# Design review: a minibinder against a bacterial transposase

The target was a bacterial transposase, or possibly one domain of it.

Target sequence: MPDVKPPSTGTEGVVDLHGARRARRLDLYRSRLNERLQATRANLVTLYEGGTLFTPDGTKRGRSLLKALQLLQRAGTRMEELSGTGLLPAPRASERIDALYDEVDGLFTRCDRLTGRGTASVARLPRN

Starting binder sequence: MSRKDKIIEKLLKKFPNASDSGLEVIIVAVVSISKGDSPEEIAKKIKKAASNRDKESVEIAEEIFDLVAEEFKKSQ

This is the structural model for those sequences.
């Protein structure tokens, strides 16, 4: 007679901590996604309007920015999957949720490498 | 959630393996869409970007033109 209690994860008055933390985490990642989307599109427009797109460096940067957009759109798809679990299922879902966030983090990291996010100013001033 | 973002998303999904030459046409399209150019202006820029390029770039330009025309018709 094993009591397979499907613990709805802290129903003892702490169950809301899991839901609240998940909701806050998702909002943070949505903000990170939106920032990257806006910056990447703006960088593409600037590259084209600056008249340097059709130079060897400009074309390489344009390819990187386009790839970054593709990665960000993929991250958005994964985040919609996270949003679809809004009823916060039992603990068994935490492995899937963690895997989805790991995938989004990896996509952001690849995007940042492609766009040079955070390196443009670091290349001159390592302080601060 | 803009309509331009949706068009760009569909465009990028359509050409996952474009060559560097095709990507330049794609970049021109993405920039033109992002700036809010009319469908006619987008088509003109894409046609110019694909001019005298390889067969893949010309085909990409034609597919982008069809996609943009369809999406603008749907949105209006």
């Amino acid at each position: 007679m094993p009591d397979v209690k499907p613990p709805s994860t802290g129903t003892e008055g702490v169950v809301d901590l899991h839901g609240a933390r998940r909701a806050r985490r998702l909002d943070l990642y949505r903000s990170r996604l939106n920032e990257r989307l806006q910056a990447t599109r703006a960088n593409l427009v600037t590259l084209y309007e600056g008249g340097t797109l059709f130079t060897p460096d400009g074309t390489k940067r344009g390819r990187s920015l386009l790839k970054a957009l593709q990665l960000l759109q993929r991250a958005g798809t994964r985040m919609e999957e996270l949003s679809g679990t809004g009823l916060l299922p039992a603990p068994r879902a935490s492995e899937r949720i963690d895997a989805l966030y790991d995938e989004v983090d990896g996509l952001f990291t690849r995007c940042d490498r492609l766009t040079g996010r955070g390196t443009a100013s670091v290349a001159r001033l390592p302080r601060n | 959630m803009s309509r331009k973002d949706k068009i760009i998303e569909k465009l990028l999904k359509k050409f996952p393996n474009a060559s560097d030459s095709g990507l330049e046409v794609i970049i021109v399209a993405v920039v033109s869409i992002s700036k809010g150019d009319s469908p006619e202006e987008i088509a003109k820029k894409i046609k110019k970007a694909a001019s005298n390029r390889d067969k893949e770039s010309v085909e990409i330009a034609e597919e982008i033109f069809d996609l943009v025309a369809e999406e603008f018709k749907k949105s209006q």

All structures and changes in binding described here were computed predictions, and none was confirmed by measurement.

## 1. A18G

Predicted affinity for the target improved after A18G, and this variant became the reference, the best design so far and the basis for further substitutions. Binder loop residue A18 had made no steady contact, and glycine only grazed target Q70. However, the backbones of binder F15 and P16 gained hydrogen bonds to Q70, suggesting that glycine's flexibility let the loop settle against the target.

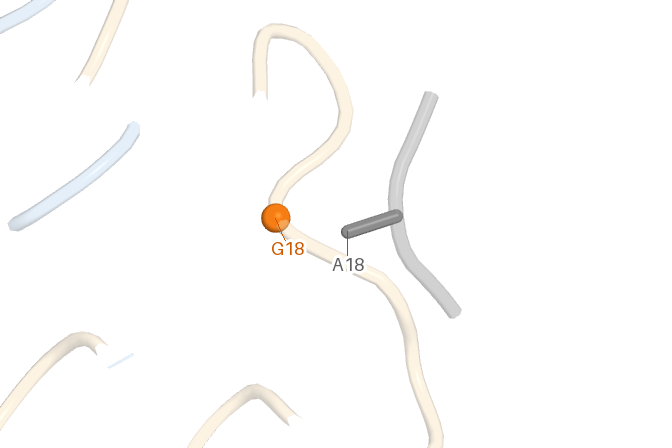
A18G, with no target residue near enough to draw; close-ups show old side chains in gray, new ones in orange and target residues in blue. Dashes in these pictures mark polar contacts in a single prediction; the text goes by what most predictions agree on, which may be fewer bonds.

## 2. E9S, P16V, E24A

Due to E9S, P16V and E24A, the modelled interaction was reinforced, and all were carried forward. In the binder's loop, V16 packed against target L66 and K67, and its backbone hydrogen bond moved from target Q70 to R63, which also bonded to the backbone of binder G18. In binder helix 2, A24 gave up glutamate's hydrogen bond to target T59 but lay against both L53 and F54, a nonpolar patch suited to a methyl group. In helix 1, S9 largely withdrew from target Q73. No substitution could be credited alone.

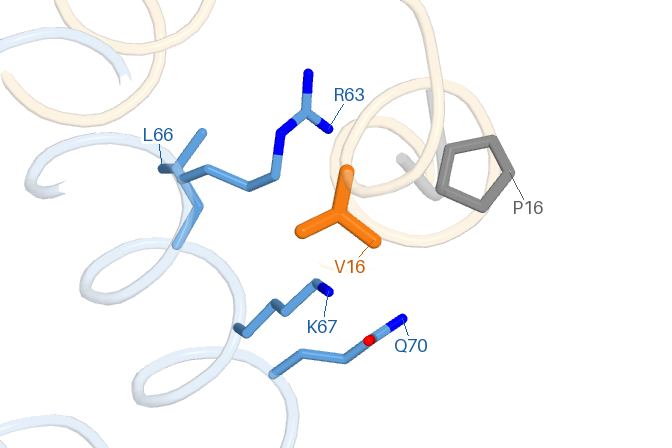
P16V beside target R63, L66, K67 and Q70, with the old binder laid onto the new pose.

## 3. L12S, A24L, I27Y, K35A

Once L12S, A24L, I27Y and K35A were introduced, binding was expected to fall far below the reference, which was kept. The complex could not be modelled reliably. Binder L12 and I27 had covered the hydrophobic surface around target L66, and binder K35 had formed a salt bridge with target E49. Serine probably covered too little, tyrosine may have crowded target G62, and alanine could not pair with a charge.

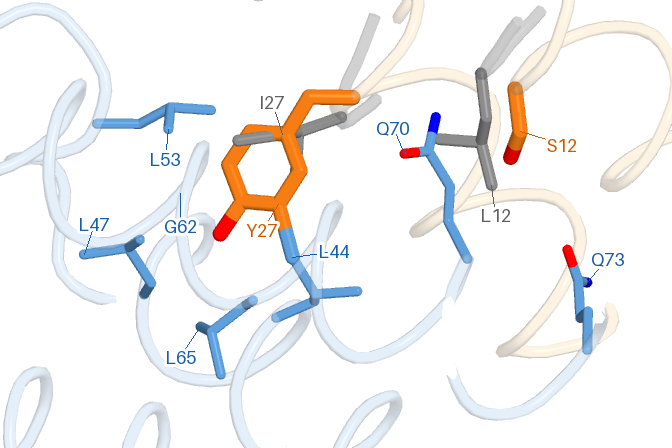
I27Y and L12S with target L44, L53, G62, Q70 and Q73.

## 4. S9E, D20P, I27V, V68A

Applied to the reference, S9E, D20P, I27V and V68A were predicted to be roughly neutral for binding, and they were not adopted. Binder P20 lost aspartate's salt bridge to target R63, while the shorter V27 kept target L44, L53 and L66 but left G62. New packing of binder V30 on target L69 and binder V31 on target Y48 may have compensated. Binder position 9 remained marginal, and position 68, in helix 4, had no steady contact.

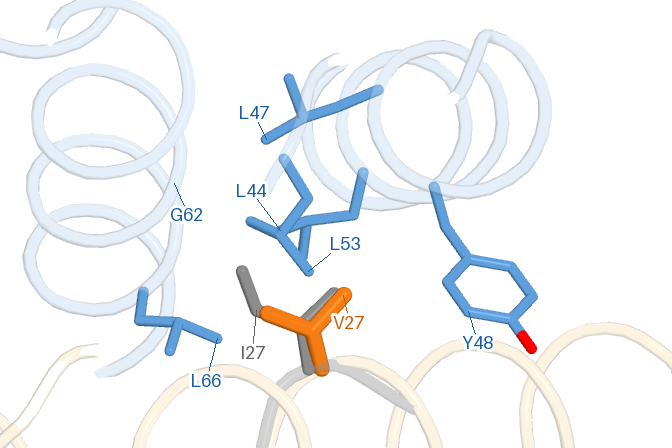
I27V among target L44, Y48, L53, G62 and L66.

## 5. S9N, D20T, V28E, K35N

After S9N, D20T, V28E and K35N, predicted affinity was far lower, and the reference stood. With no dependable pose, the cause could only be inferred. The set removed the binder charges that had paired with target R63 and E49, and it put a carboxylate, which is costly to bury, where binder V28 had rested against target Y48.

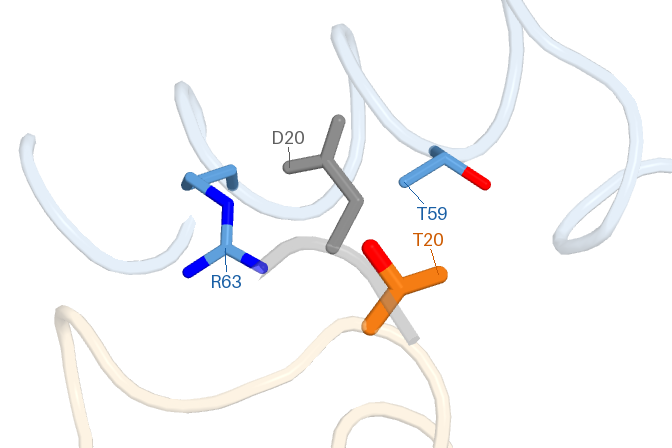
D20T beside target T59 and R63.

## 6. I8K, V16L, V28A

Given I8K, V16L and V28A, expected binding was greatly diminished, and the set was dropped. The binder could not be placed with confidence. Its I8 had skimmed target L69 and Q73, its V16 had fitted against target L66 and K67, and its V28 had met target Y48. Added charge, a larger loop residue or reduced cover of the aromatic ring could each have been responsible.

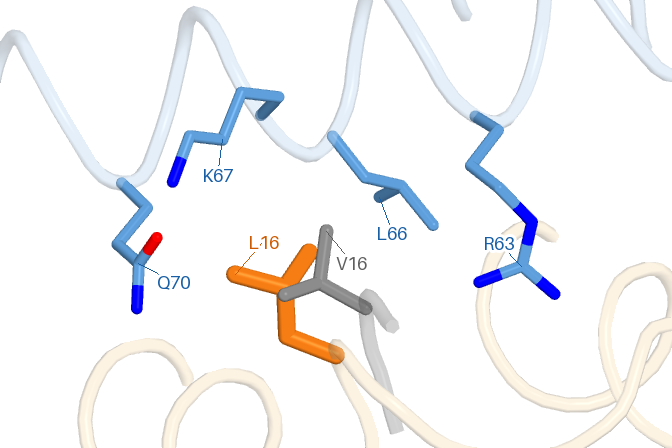
V16L beside target R63, L66, K67 and Q70.

## 7. F15I, I26V, V28P, R53H

Predicted affinity after F15I, I26V, V28P and R53H was sharply reduced, leaving the reference in place. No trustworthy complex emerged. Binder I26, V28 and R53 had contacted target L66, Y48 and F54, respectively, while binder F15 was peripheral. Proline lacks the amide hydrogen needed within a helix, so distortion of helix 2 was a plausible cause, though it was not isolated.

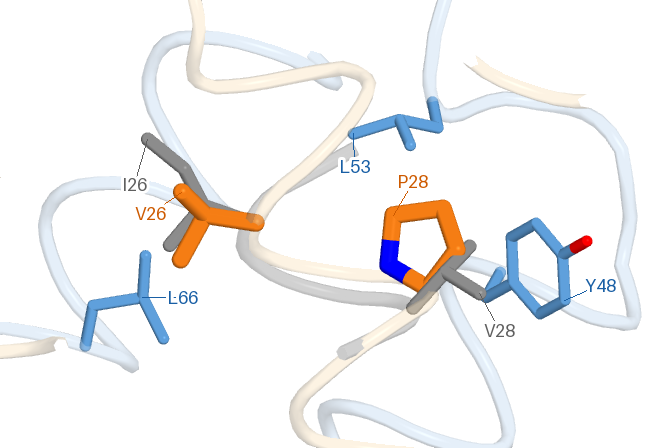
V28P and I26V with target Y48, L53 and L66.

## 8. L12M

Due to L12M alone, the modelled interaction was severely undermined, and leucine was retained. From helix 1, binder L12 had spanned target L66, L69 and Q70, whereas methionine no longer packed against L69. Both side chains are hydrophobic, so the result suggested that shape mattered, with branched leucine fitting this surface better than a flexible, unbranched chain.

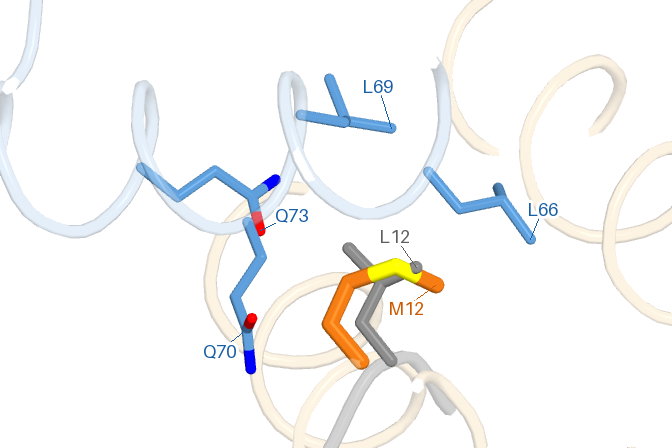
L12M facing target L66, L69, Q70 and Q73.

## 9. I8Y

With the I8Y variant, binding was expected to decrease steeply relative to the reference, so it was set aside. Binder I8 had only brushed target L69 and Q73, and tyrosine made no lasting contact. A helical turn away, binder L12 lost its packing against target L66. The bulky ring may therefore have acted indirectly, by shifting how helix 1 sat.

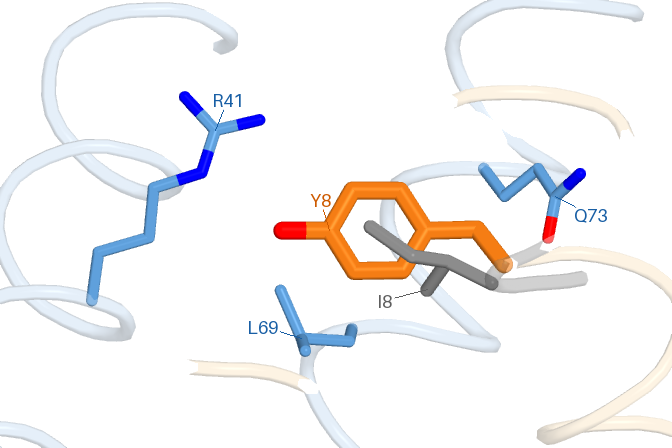
I8Y near target R41, L69 and Q73.

## 10. D5H, N17Q, G18E, R53L

Applied to the reference, D5H, N17Q, G18E and R53L strongly disfavored predicted binding and were discarded. The resulting pose was too uncertain to interpret. Binder D5 and N17 had made only glancing contacts, while the G18 backbone had bonded to target R63 and binder R53 had leaned on target F54. Replacing glycine may have strained the loop, but the other substitutions could not be excluded.

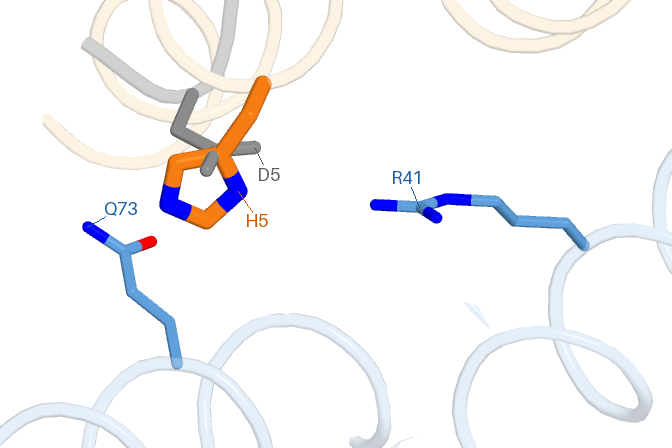
D5H near target R41 and Q73.

## 11. L23F

After L23F, computed affinity was much lower, and the reference kept its leucine. In helix 2, phenylalanine held on to target R63 but lost T59. Binder V16 also lost its hydrogen bond to target R63 and its packing against L66 and K67, as though the ring had displaced the loop. Gains elsewhere, including a salt bridge from binder D5 to target R41, did not compensate.

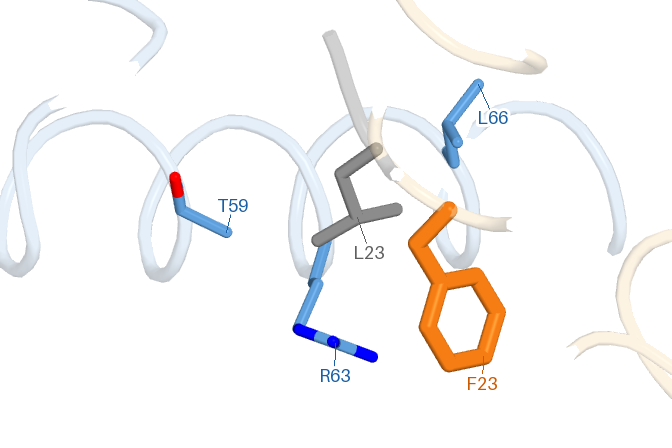
L23F beside target T59, R63 and L66.

## 12. I8N, S9D, L12V

Given I8N, S9D and L12V, much weaker binding was expected, and none was carried forward. The contacts did not explain so large a loss: binder V12 still reached target L66, L69 and Q70, binder D9 stayed marginal, and N8 gave up only faint contacts. Valine's smaller volume or a less stable helix 1 may have contributed.

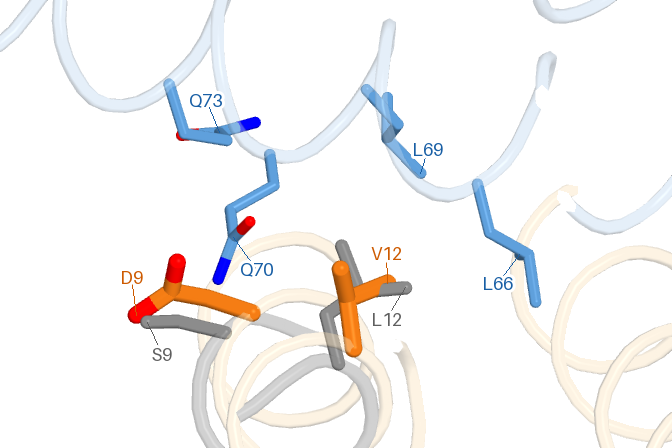
L12V and S9D with target L66, L69, Q70 and Q73.

## 13. S34I

Predicted affinity improved after S34I, and this variant became the reference. Binder S34, in helix 2, had made no steady contact, whereas isoleucine packed against target R41, probably using the nonpolar stretch of the arginine side chain. R41 also gained a salt bridge with binder D5. Along helix 2, V30 and V31 picked up target L66 and Y48, respectively, while binder I26 loosened from target L66 and binder I27 from target L44.

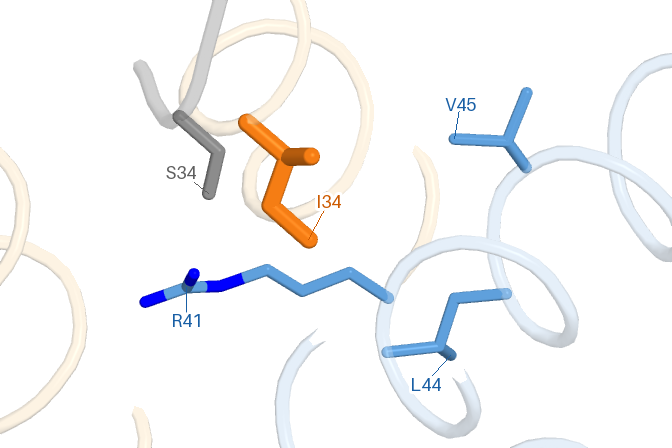
S34I beside target R41, L44 and V45.

## 14. I8T, D20P, I26T, I27V

Due to I8T, D20P, I26T and I27V, the modelled interaction was strengthened, giving a new reference. Binder T26 packed against target L66, and binder V27 added target L44 to the contacts isoleucine had made. Binder L23, A24 and V28 gained target G62, L53 and F54, respectively. Binder P20 gave up the salt bridge to target R63, and T8 remained at the binder's margin.

Smaller side chains may have let helix 2 seat more closely, with proline tolerated near its start. D20P and I27V had also been in the neutral set of step 4, so the gain may have depended on the threonines or on binder I34.

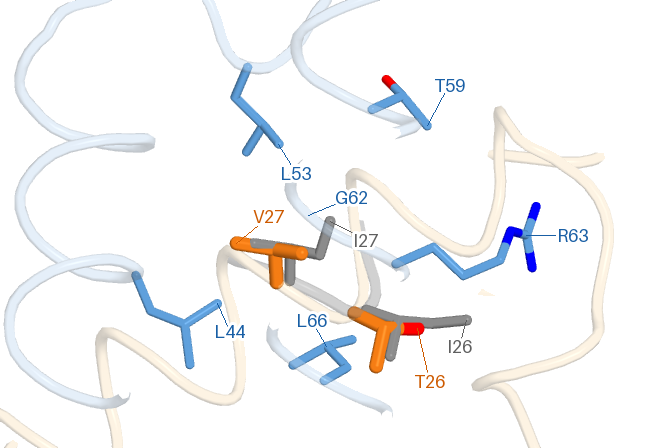
I27V and I26T among target L44, L53, G62, R63 and L66.

## 15. V16D, S19E, A24L

Once V16D, S19E and A24L were introduced, binding was expected to drop far below the reference, which was kept. Binder D16 lost valine's packing against target L66 and K67, and the backbones of binder positions 16 and 18 both released target R63. Binder E19 made no steady contact, while L24 still met target L53 and F54. Aspartate's poor match to a nonpolar surface was the likeliest explanation, despite the positive charges nearby.

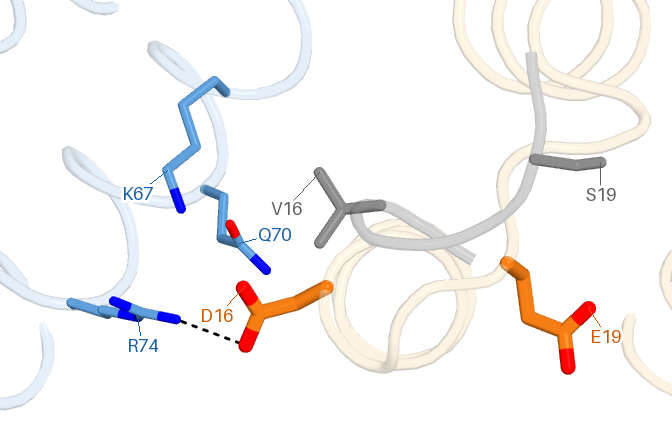
V16D and S19E with target K67, Q70 and R74, the old binder laid onto the new pose.

## 16. S9R, V31L, A49S, R53G

Applied to the reference, S9R, V31L, A49S and R53G were predicted to disfavor binding heavily and were not kept. Binder R9 gained a hydrogen bond to target T77, but binder L31 lost valine's contact with target Y48. Target F54 lost packing from binder position 49, in helix 3, and loop position 53, and the salt bridge to target R41 disappeared. Uncovering the aromatic rings probably cost more than the new polar contact returned.

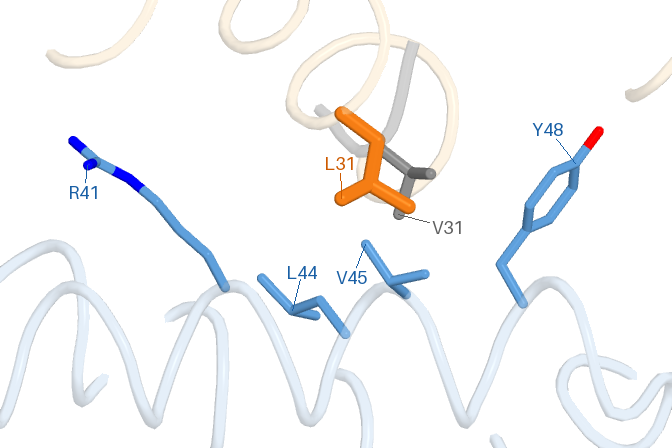
V31L beside target R41, L44, V45 and Y48.

## 17. N17L, G18E, S19A

After N17L, G18E and S19A, predicted affinity was far lower, and the reference was unchanged. Binder E18 kept the backbone hydrogen bond to target R63, although binder V16 lost target K67 and binder L23 lost target G62. These modest shifts did not fully explain the result. G18E had also appeared in step 10, consistent with a preference for glycine, but it was never tried alone.

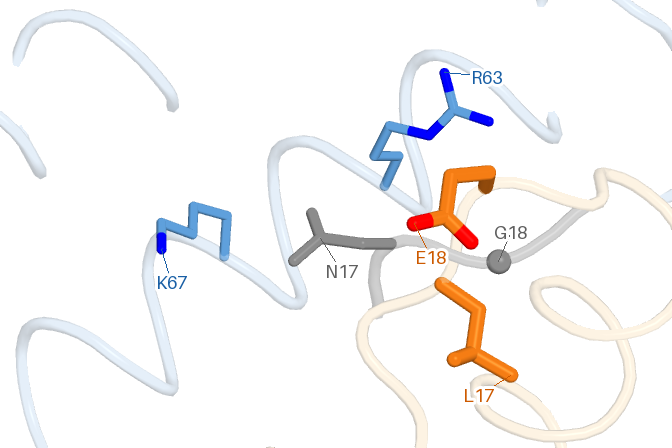
G18E and N17L near target R63 and K67.

## 18. S9E, K35R, R53Q

Given S9E, K35R and R53Q, expected binding was essentially unaltered, and the reference stayed. Each replacement appeared to preserve its predecessor's role. Binder R35 supplied the positive charge for target E49, binder Q53 lay against target F54 as arginine had, and binder E9 only brushed target Q73.

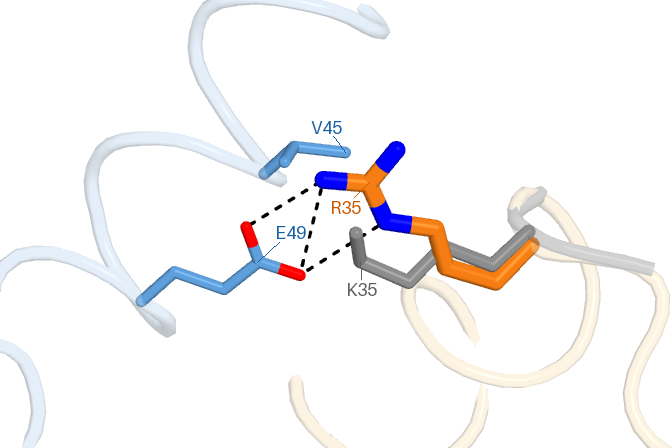
K35R beside target V45 and E49.

## 19. P20V, V30L, R53V

Predicted affinity after P20V, V30L and R53V was reduced, and the set was not adopted. Binder V20 packed against target T59 and binder V53 kept target F54, but L30 merely grazed target L66, where valine had packed. Binder D5, A24 and V27 lost contacts with target R41, L53 and G62, respectively. The longer leucine may have disturbed the seating of helix 2.

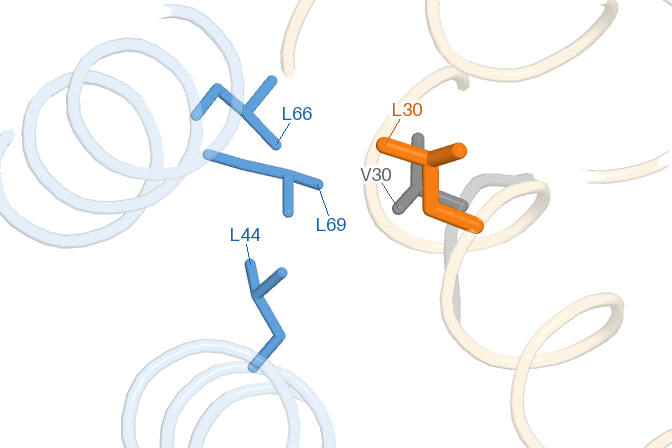
V30L near target L44, L66 and L69.

## The resulting design and the target's preferences

The best design was the reference from step 14, which was predicted to bind far better than the start and had a confidently modelled interface. It carried I8T, E9S, P16V, A18G, D20P, E24A, I26T, I27V and S34I.

Final binder sequence: MSRKDKITSKLLKKFVNGSPSGLAVTVVAVVSIIKGDSPEEIAKKIKKAASNRDKESVEIAEEIFDLVAEEFKKSQ

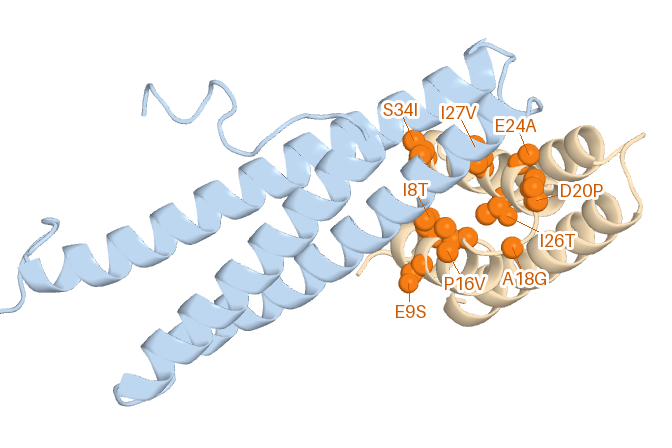
The final complex, with the target in pale blue, the binder in pale orange and side chains that differ from the start as orange spheres.

The predictions favored a compact, mostly nonpolar face on binder helix 2. Its L23, A24, T26, V27, V28, V30 and V31 covered target L44, V45, Y48, L53, F54, G62 and L66. Beside this face, they favored leucine at binder position 12, against target L66, L69 and Q70, and a loop with V16 and G18 offering backbone hydrogen bonds to target R63.

At the edges, the favored design met target R41 with hydrophobic I34 and acidic D5, target E49 with a positive residue at binder position 35, and target F54 with packing from binder positions 49 and 53. Binder position 9 appeared to accept serine or glutamate, and the salt bridge from position 20 appeared dispensable.

The clearest substitutions to avoid were I8Y, L12M and L23F, each of which sharply lowered predicted binding alone. Less certainly, because they came in combinations, the predictions argued against acidic residues at binder positions 16, 18 and 28, proline at 28, smaller residues at 12, and larger ones at 27, 30 and 31.